Side-chain changes in a nanobody against an NtrC family response regulator

The target is a DNA-binding NtrC family response regulator from Pseudoxanthomonas, possibly a single domain of the protein.

Target sequence: MEKVRRVLFVEDEPDIAEVVADALSSEGFEVCVAANGRDALELLHTGIPFDSVITDVSMPDGVSGIDVAHEAARLNPAAKIIVASGHQLGHLPQLPERFEFIPKPYRLMGLLNAIS

Starting nanobody, numbered sequentially along the chain: EVQLVESGGGVVQPGGSLRLSCVASRIIVAGRAMAWYRQTPGNQRDWLATIIAGNITGYADSVKGRFTVSRDNAKNTVYLQMNSLRPEDTALYYCRDLSRSYWGQGTLVTVSS

In silico complex, binder last:
Amino acid sequence: MEKVRRVLFVEDEPDIAEVVADALSSEGFEVCVAANGRDALELLHTGIPFDSVITDVSMPDGVSGIDVAHEAARLNPAAKIIVASGHQLGHLPQLPERFEFIPKPYRLMGLLNAIS
Amino acid sequence: EVQLVESGGGVVQPGGSLRLSCVASRIIVAGRAMAWYRQTPGNQRDWLATIIAGNITGYADSVKGRFTVSRDNAKNTVYLQMNSLRPEDTALYYCRDLSRSYWGQGTLVTVSS
């Protein structure tokens, strides 16, 4: 039985969010989009079981993607966590090794490969 | 362009019931993650209920047991059945397509004696 592939995608730029959400949906993912960190935390707390979370580090509402990533990992220890950043990894807070980092700007196929 | 149109709001007495409808166009609600939110003046929108693939539902503690989310795929419509309404439920109610973060315009519910 093929398992449900549900993704929380956190992105504050609407045009990027639309393009990536379309691509994820085309690959068979069930996508939920959050526009900022507060929205993302609220969706994580809805009881929706997310298998993957893709989040931007810097978001306009003061909740970082790092905070979202930690909460997602806490709620589902098996979740795949992908953090996208324009900063090099060494400039980020100390993070679990299980988090996968992708540099911005990322290619869409690179993101799709990372989440697969 | 995607449109979500909420309806069914109105004035009701405490303890009453209302059913809100959200009719979608240019998307198919079947199997899609959809949600209801509400907003009071001066506050952020609060999540209330979610329906996702397989008709799995979830509710905020403040409405659990009183509100029920459902959908009619033939009508491309999502519903929020609201029972045992309280004055605190007075708000503007929004339907949301979680897959793209699209929002409706809202429908007003007023609960007053």

All structures and binding outcomes here are computed, and none comes from an experiment.

The first step is S99→Y in the nanobody's CDR3, where the serine only grazes the target's A21, V31 and V33. Predicted affinity falls sharply. The variant has no reliable docked position, perhaps because an aromatic ring cannot fit where the loop runs so near the target. The starting design remains the incumbent, the best design so far.

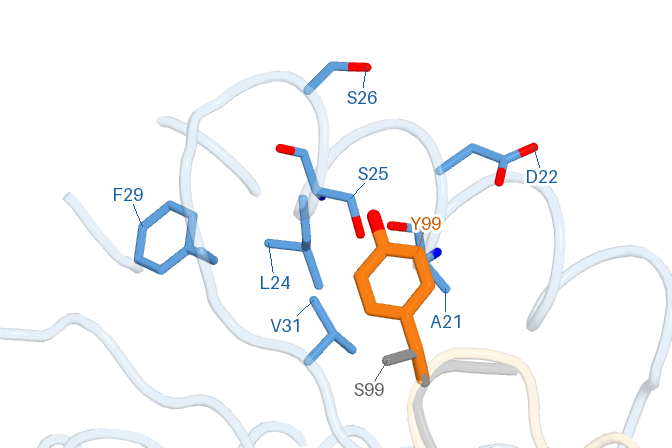
S99→Y laid onto the earlier pose near target A21, S25 and V31, with the old side chain gray, the new one orange and target residues blue. Only one of the repeated predictions is pictured each time, with dashes for its possible hydrogen bonds; the text goes by what most predictions agree on, which may be fewer bonds.

Next comes R100→M, also in CDR3. The arginine lies against target A21, forms a salt bridge with D22 and hydrogen-bonds to S25. The calculation strongly disfavors the change and finds no convincing binding mode. Methionine is long and flexible but uncharged, so the loss of the polar contacts is the likely cause.

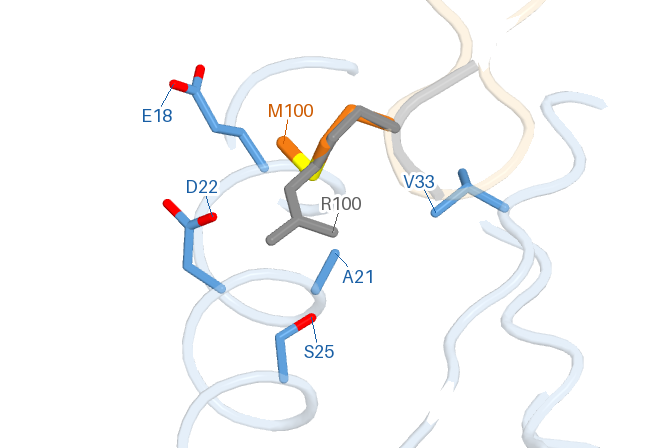
R100→M with target E18, A21, D22 and S25.

The third step is T50→V/R100→Y/S101→R. Besides that arginine, it replaces T50 in CDR2, which rests on target I48, and S101 in CDR3, which rests on target V33. The variant underperforms badly in silico, with no trustworthy placement. Losing R100 could be enough to explain this, so little is learned about the other positions.

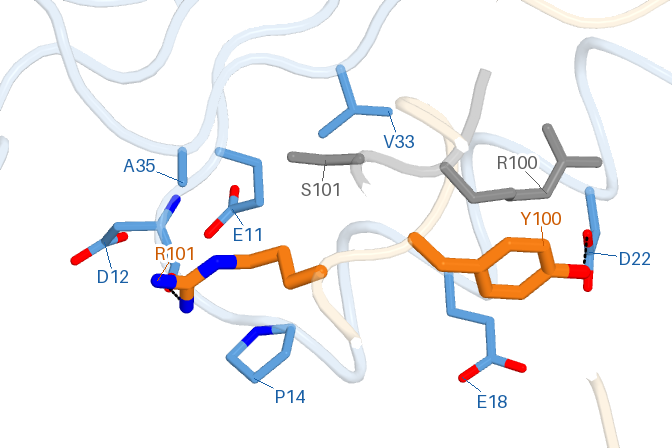
R100→Y/S101→R with target P14, E18, D22 and V33.

In A33→G/I52→V/R100→K, each side chain gets smaller. The nanobody's A33, in CDR1, brushes target E30 and C32, its I52 in CDR2 lies against target I48, and R100 pairs with target D22. The combination is predicted to be highly deleterious, and its docking is uncertain. Lysine keeps the charge without arginine's broad hydrogen-bonding group, but trimming the other two residues may also contribute.

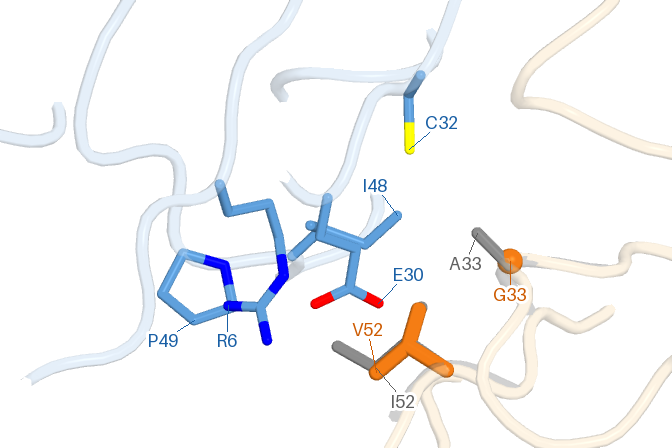
I52→V/A33→G laid onto the earlier pose, with target E30, C32 and I48.

R96→V replaces a CDR3 arginine that hydrogen-bonds to the backbone of target V33 and forms a salt bridge with D39. This is expected to hurt severely. No dependable complex emerges, plausibly because a short nonpolar side chain can make neither interaction.

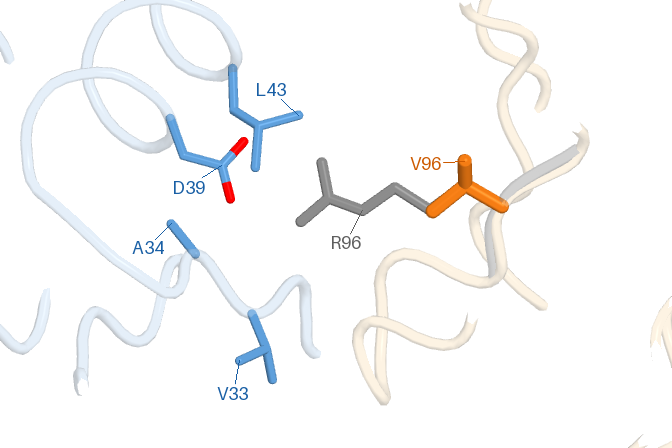
R96→V laid onto the earlier pose, with target V33, A34 and D39.

In CDR1, G31→K adds a long, positive side chain where glycine just reaches target E30. Predicted affinity falls. The lysine finds no lasting partner, and the nanobody shifts. Its Y37 gains a hydrogen bond to target E42, while its T50 and I52 meet target T46 and C32, respectively. Its D46 moves away from the like-charged target E42, but its Q44 loses contact with target R38. The rearrangement appears to cost more than it returns.

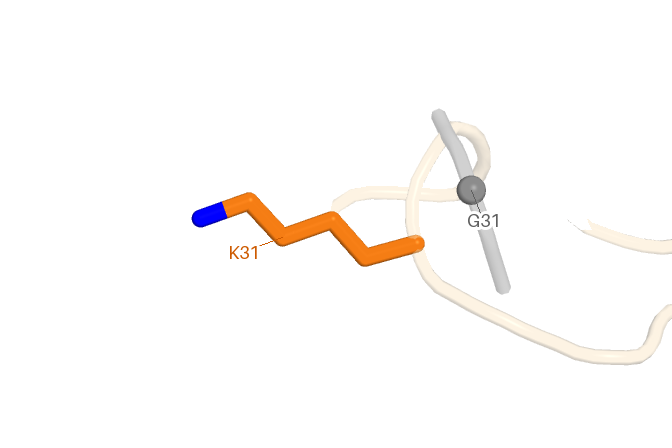
G31→K with the old binder laid onto the new pose and no target residue near enough to draw.

S101→N puts an amide in place of the CDR3 serine that lies against target V33. The calculation favors it, and this variant becomes the incumbent. Asparagine rests on the same valine and adds no new partner. The larger side chain may cover that surface better, although the contacts alone do not explain the gain.

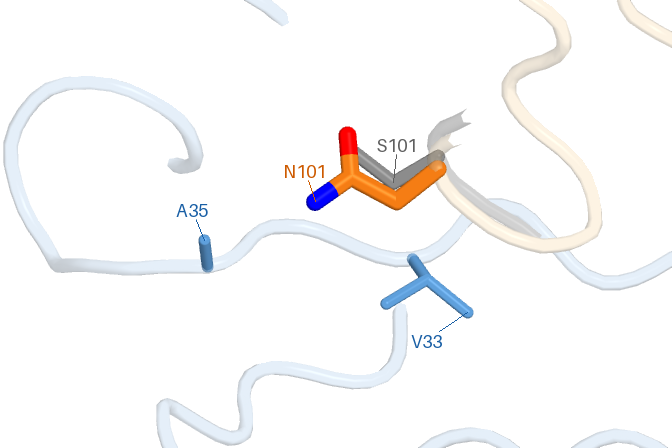
S101→N beside target V33 and A35.

With N101 carried forward, S99→T adds a methyl group to the serine that skims target A21, V31 and V33. The change is predicted to be strongly deleterious. Threonine hydrogen-bonds to the backbone of target V31, but the nanobody's R100 lifts off target A21 and its N101 off target V33. Its D46 also leaves the vicinity of target E42. Together with the tyrosine result, this suggests that extra bulk at position 99 displaces the loop, at a cost that a new hydrogen bond does not repay.

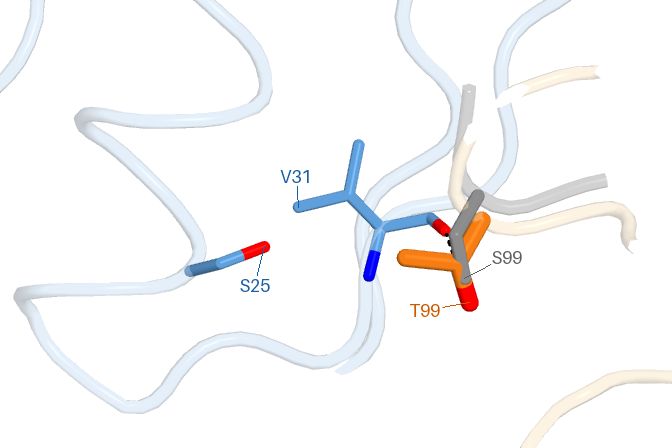
S99→T beside target S25 and V31.

The next step is I56→Y/R96→H/L98→W. I56 in CDR2 has no persistent contact, and R96 engages target V33 and D39. L98 in CDR3 lies against target C32 and L43 and pairs its backbone with that of V33. The variant falls far short of the incumbent in silico and cannot be placed with any certainty. Histidine may be too short to replace arginine, or tryptophan too large for the leucine's site, and the step cannot separate these effects.

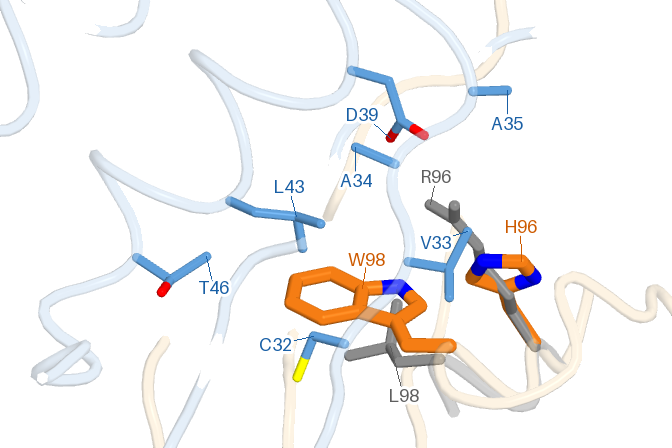
L98→W/R96→H laid onto the earlier pose, with target C32, V33, D39 and L43.

R96→I tests a branched hydrocarbon in place of the arginine that reaches target D39 and the V33 backbone. The calculation disfavors it. Isoleucine makes no sustained contact, and the nanobody's L98 comes away from target C32. As with valine, the polar link is gone, and the effect on L98 suggests that R96 also helps seat the loop.

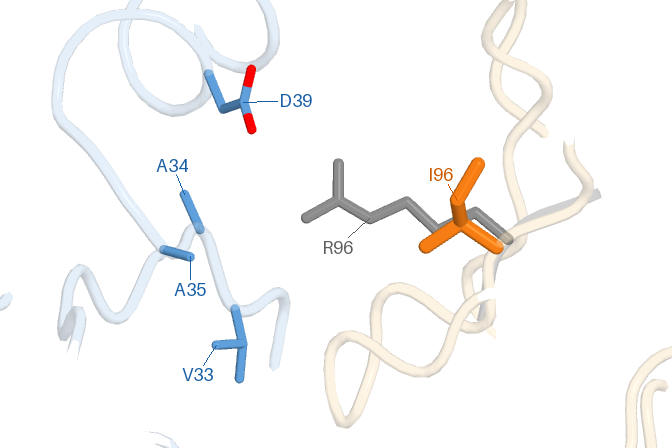
R96→I with target V33, A34, A35 and D39.

G31→D/S99→Y/Y102→S alters the glycine next to target E30, the serine near target V31, and a CDR3 tyrosine that hydrogen-bonds to target E18. Predicted affinity drops steeply, leaving no credible bound arrangement. S99→Y was damaging in the calculation on its own, so the other changes cannot be judged here.

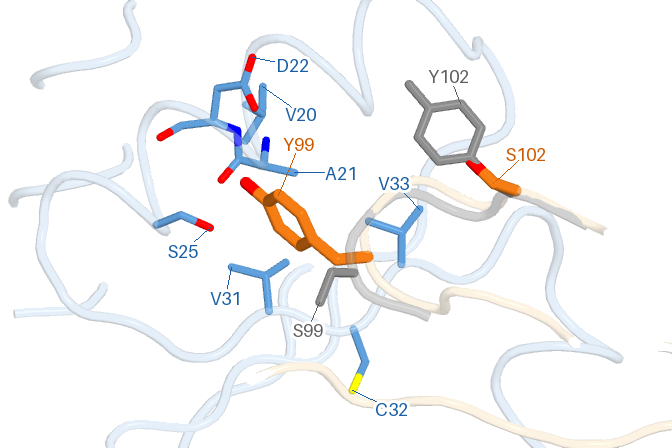
S99→Y/Y102→S laid onto the earlier pose, with target A21, D22, V31 and V33.

Another step combines G31→T/I52→M/A53→R. G31 lies at the edge of target E30, I52 sits on target I48, and A53 in CDR2 lightly touches target R6 and E30. The set is predicted to be neutral, and the incumbent stands. Threonine has no stable partner, while methionine keeps target I48 and extends to R6 and E30. Arginine hydrogen-bonds to the backbone of target G28, and its own backbone bonds to E30. This region seems to accept larger residues, though gains and losses may be canceling.

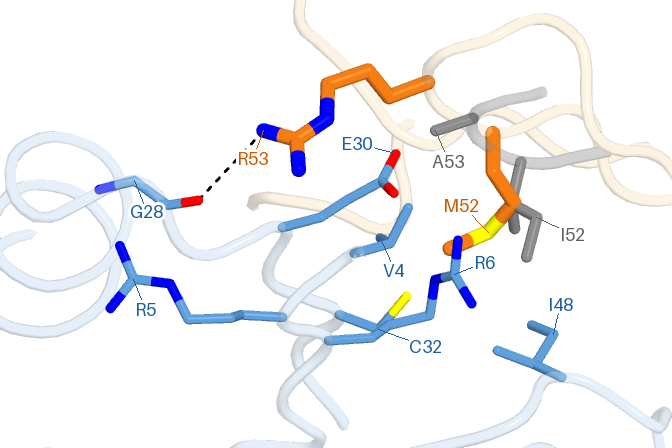
I52→M/A53→R with target R6, G28, E30 and I48.

A53→S adds only a hydroxyl to the alanine bordering target R6 and E30. The variant outperforms the incumbent in silico and replaces it. Serine hydrogen-bonds to both target residues. A hydroxyl can donate to a carboxylate and accept from an arginine, which probably explains why it suits this oppositely charged pair.

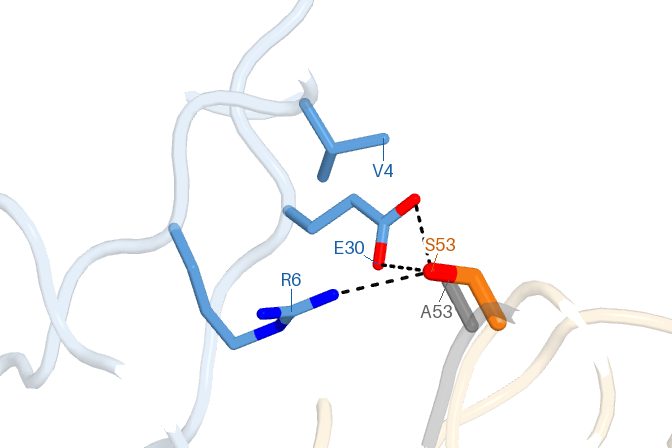
A53→S with target V4, R6 and E30.

The incumbent now carries S53 and N101. T57→I changes a CDR2 residue that has no regular contact with the target. It is expected to hurt. Isoleucine makes no steady contact either, although the nanobody's I52 now meets target R6. The contacts offer no clear reason for the decline.

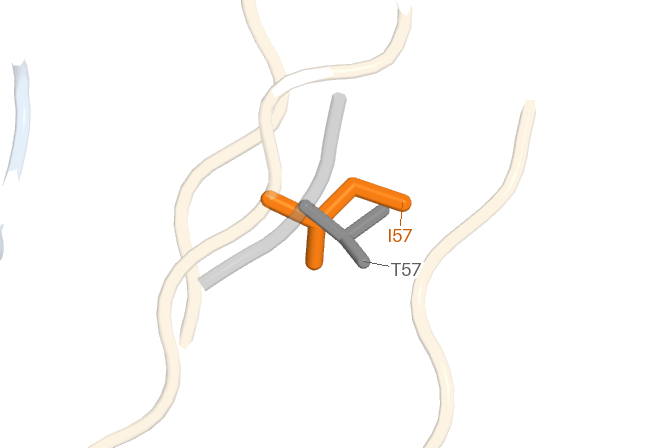
T57→I, with no target residue close enough to be drawn.

R100→Q substitutes a neutral polar group for the arginine that engages target A21, D22 and S25. Predicted affinity falls a long way. Glutamine still hydrogen-bonds to target D22, but the salt bridge is gone, and the nanobody's Y102 loses its bond to target E18. Taken with the earlier replacements, this suggests that the acidic helix face prefers arginine's combination of charge, reach and hydrogen bonding.

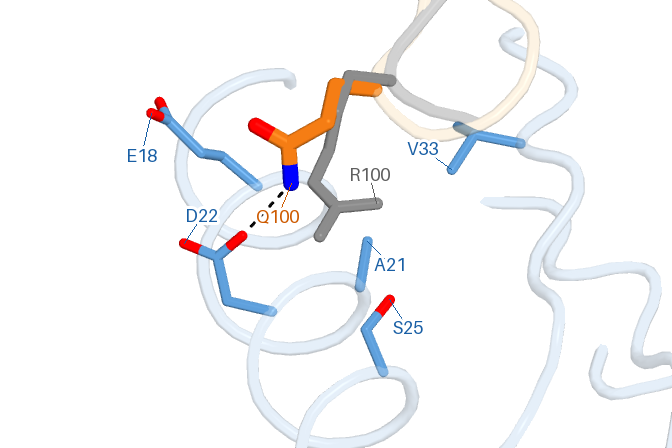
R100→Q with target E18, A21, D22 and S25.

In T50→D/S53→V/Y102→L, the outgoing threonine rests on target I48, the serine bonds to target R6 and E30, and the tyrosine bonds to target E18. The calculation heavily disfavors the variant and yields no well-defined complex. Valine and leucine cannot make those side-chain hydrogen bonds, and aspartate brings a charge to a nonpolar contact. Any of these could contribute.

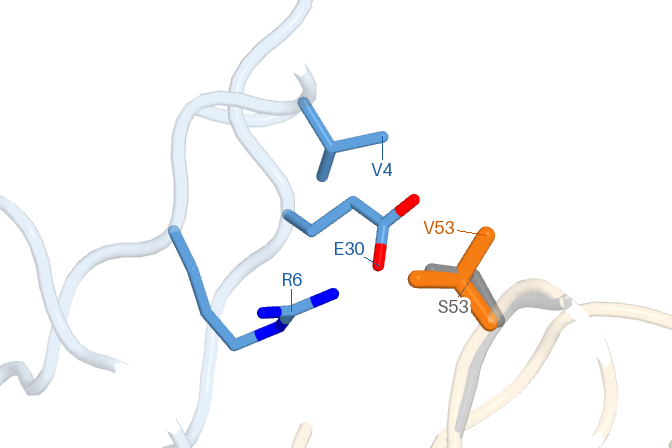
S53→V laid onto the earlier pose, with target V4, R6 and E30.

T50→F/N101→L/Y102→H changes the threonine on target I48, the asparagine on target V33 and the tyrosine bonded to target E18. The combination is predicted to be beneficial and becomes the incumbent. Phenylalanine spreads over target T46, G47 and I48, and leucine fits against target P14, A17, V33, A34 and A35. Histidine only brushes target P14 and E18. The nanobody's R100 gains a salt bridge to target E18 while giving up A21 and S25, its R96 loses the salt bridge to target D39, and its A33 settles against target E30. Broader burial of nonpolar surface is a likely source of the gain, but no single change can be given the credit.

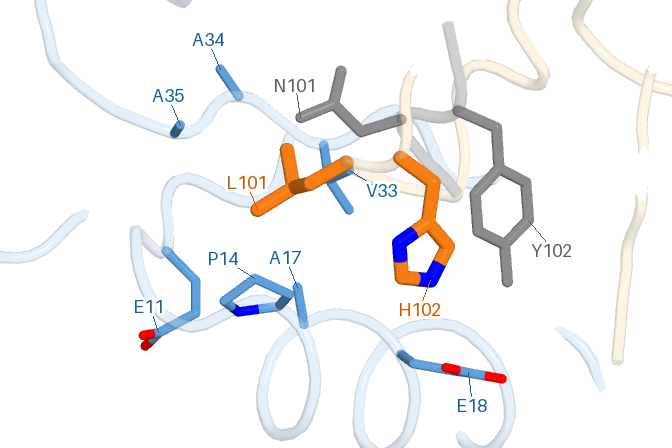
N101→L/Y102→H with target P14, A17, E18, V33 and A35.

The best design overall is this incumbent, carrying T50→F/A53→S/S101→L/Y102→H relative to the start. Its modelled interface is well defined, and it far outperforms the starting nanobody in silico.

Final sequence: EVQLVESGGGVVQPGGSLRLSCVASRIIVAGRAMAWYRQTPGNQRDWLAFIISGNITGYADSVKGRFTVSRDNAKNTVYLQMNSLRPEDTALYYCRDLSRLHWGQGTLVTVSS

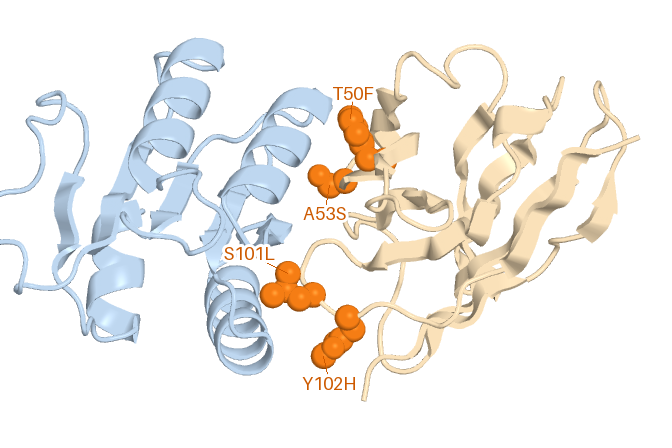
The whole final complex, with the target pale blue, the nanobody pale orange and the side chains that differ from the start as orange spheres.

The predictions favor a binder whose CDR3 lies along the target strand containing C32 and V33. In the nanobody, L98 covers target C32 and pairs backbones with V33, while R96 also bonds to the V33 backbone. That bond persists in the best design, whereas the salt bridge to target D39 appears dispensable. Nanobody position 99 is best left as a small serine, and position 100 as an arginine facing the acidic target residues E18 and D22.

Around this core, the favored design matches nonpolar side chains to largely nonpolar patches: leucine at nanobody position 101 between target P14, A17 and V33 to A35, and phenylalanine at 50, with I52 alongside, over target T46 to I48. The evidence for that leucine and phenylalanine comes only from a combined step, as does the tolerance of histidine at 102. A small hydroxyl at nanobody position 53 suits target R6 and E30, and the framework W47 stays against target E42 and T46.

The calculations argue against enlarging the nanobody's S99, replacing either R96 or R100, and introducing lysine at 31 or isoleucine at 57. They also show that a new contact need not raise predicted affinity, particularly when neighboring contacts are lost in making it.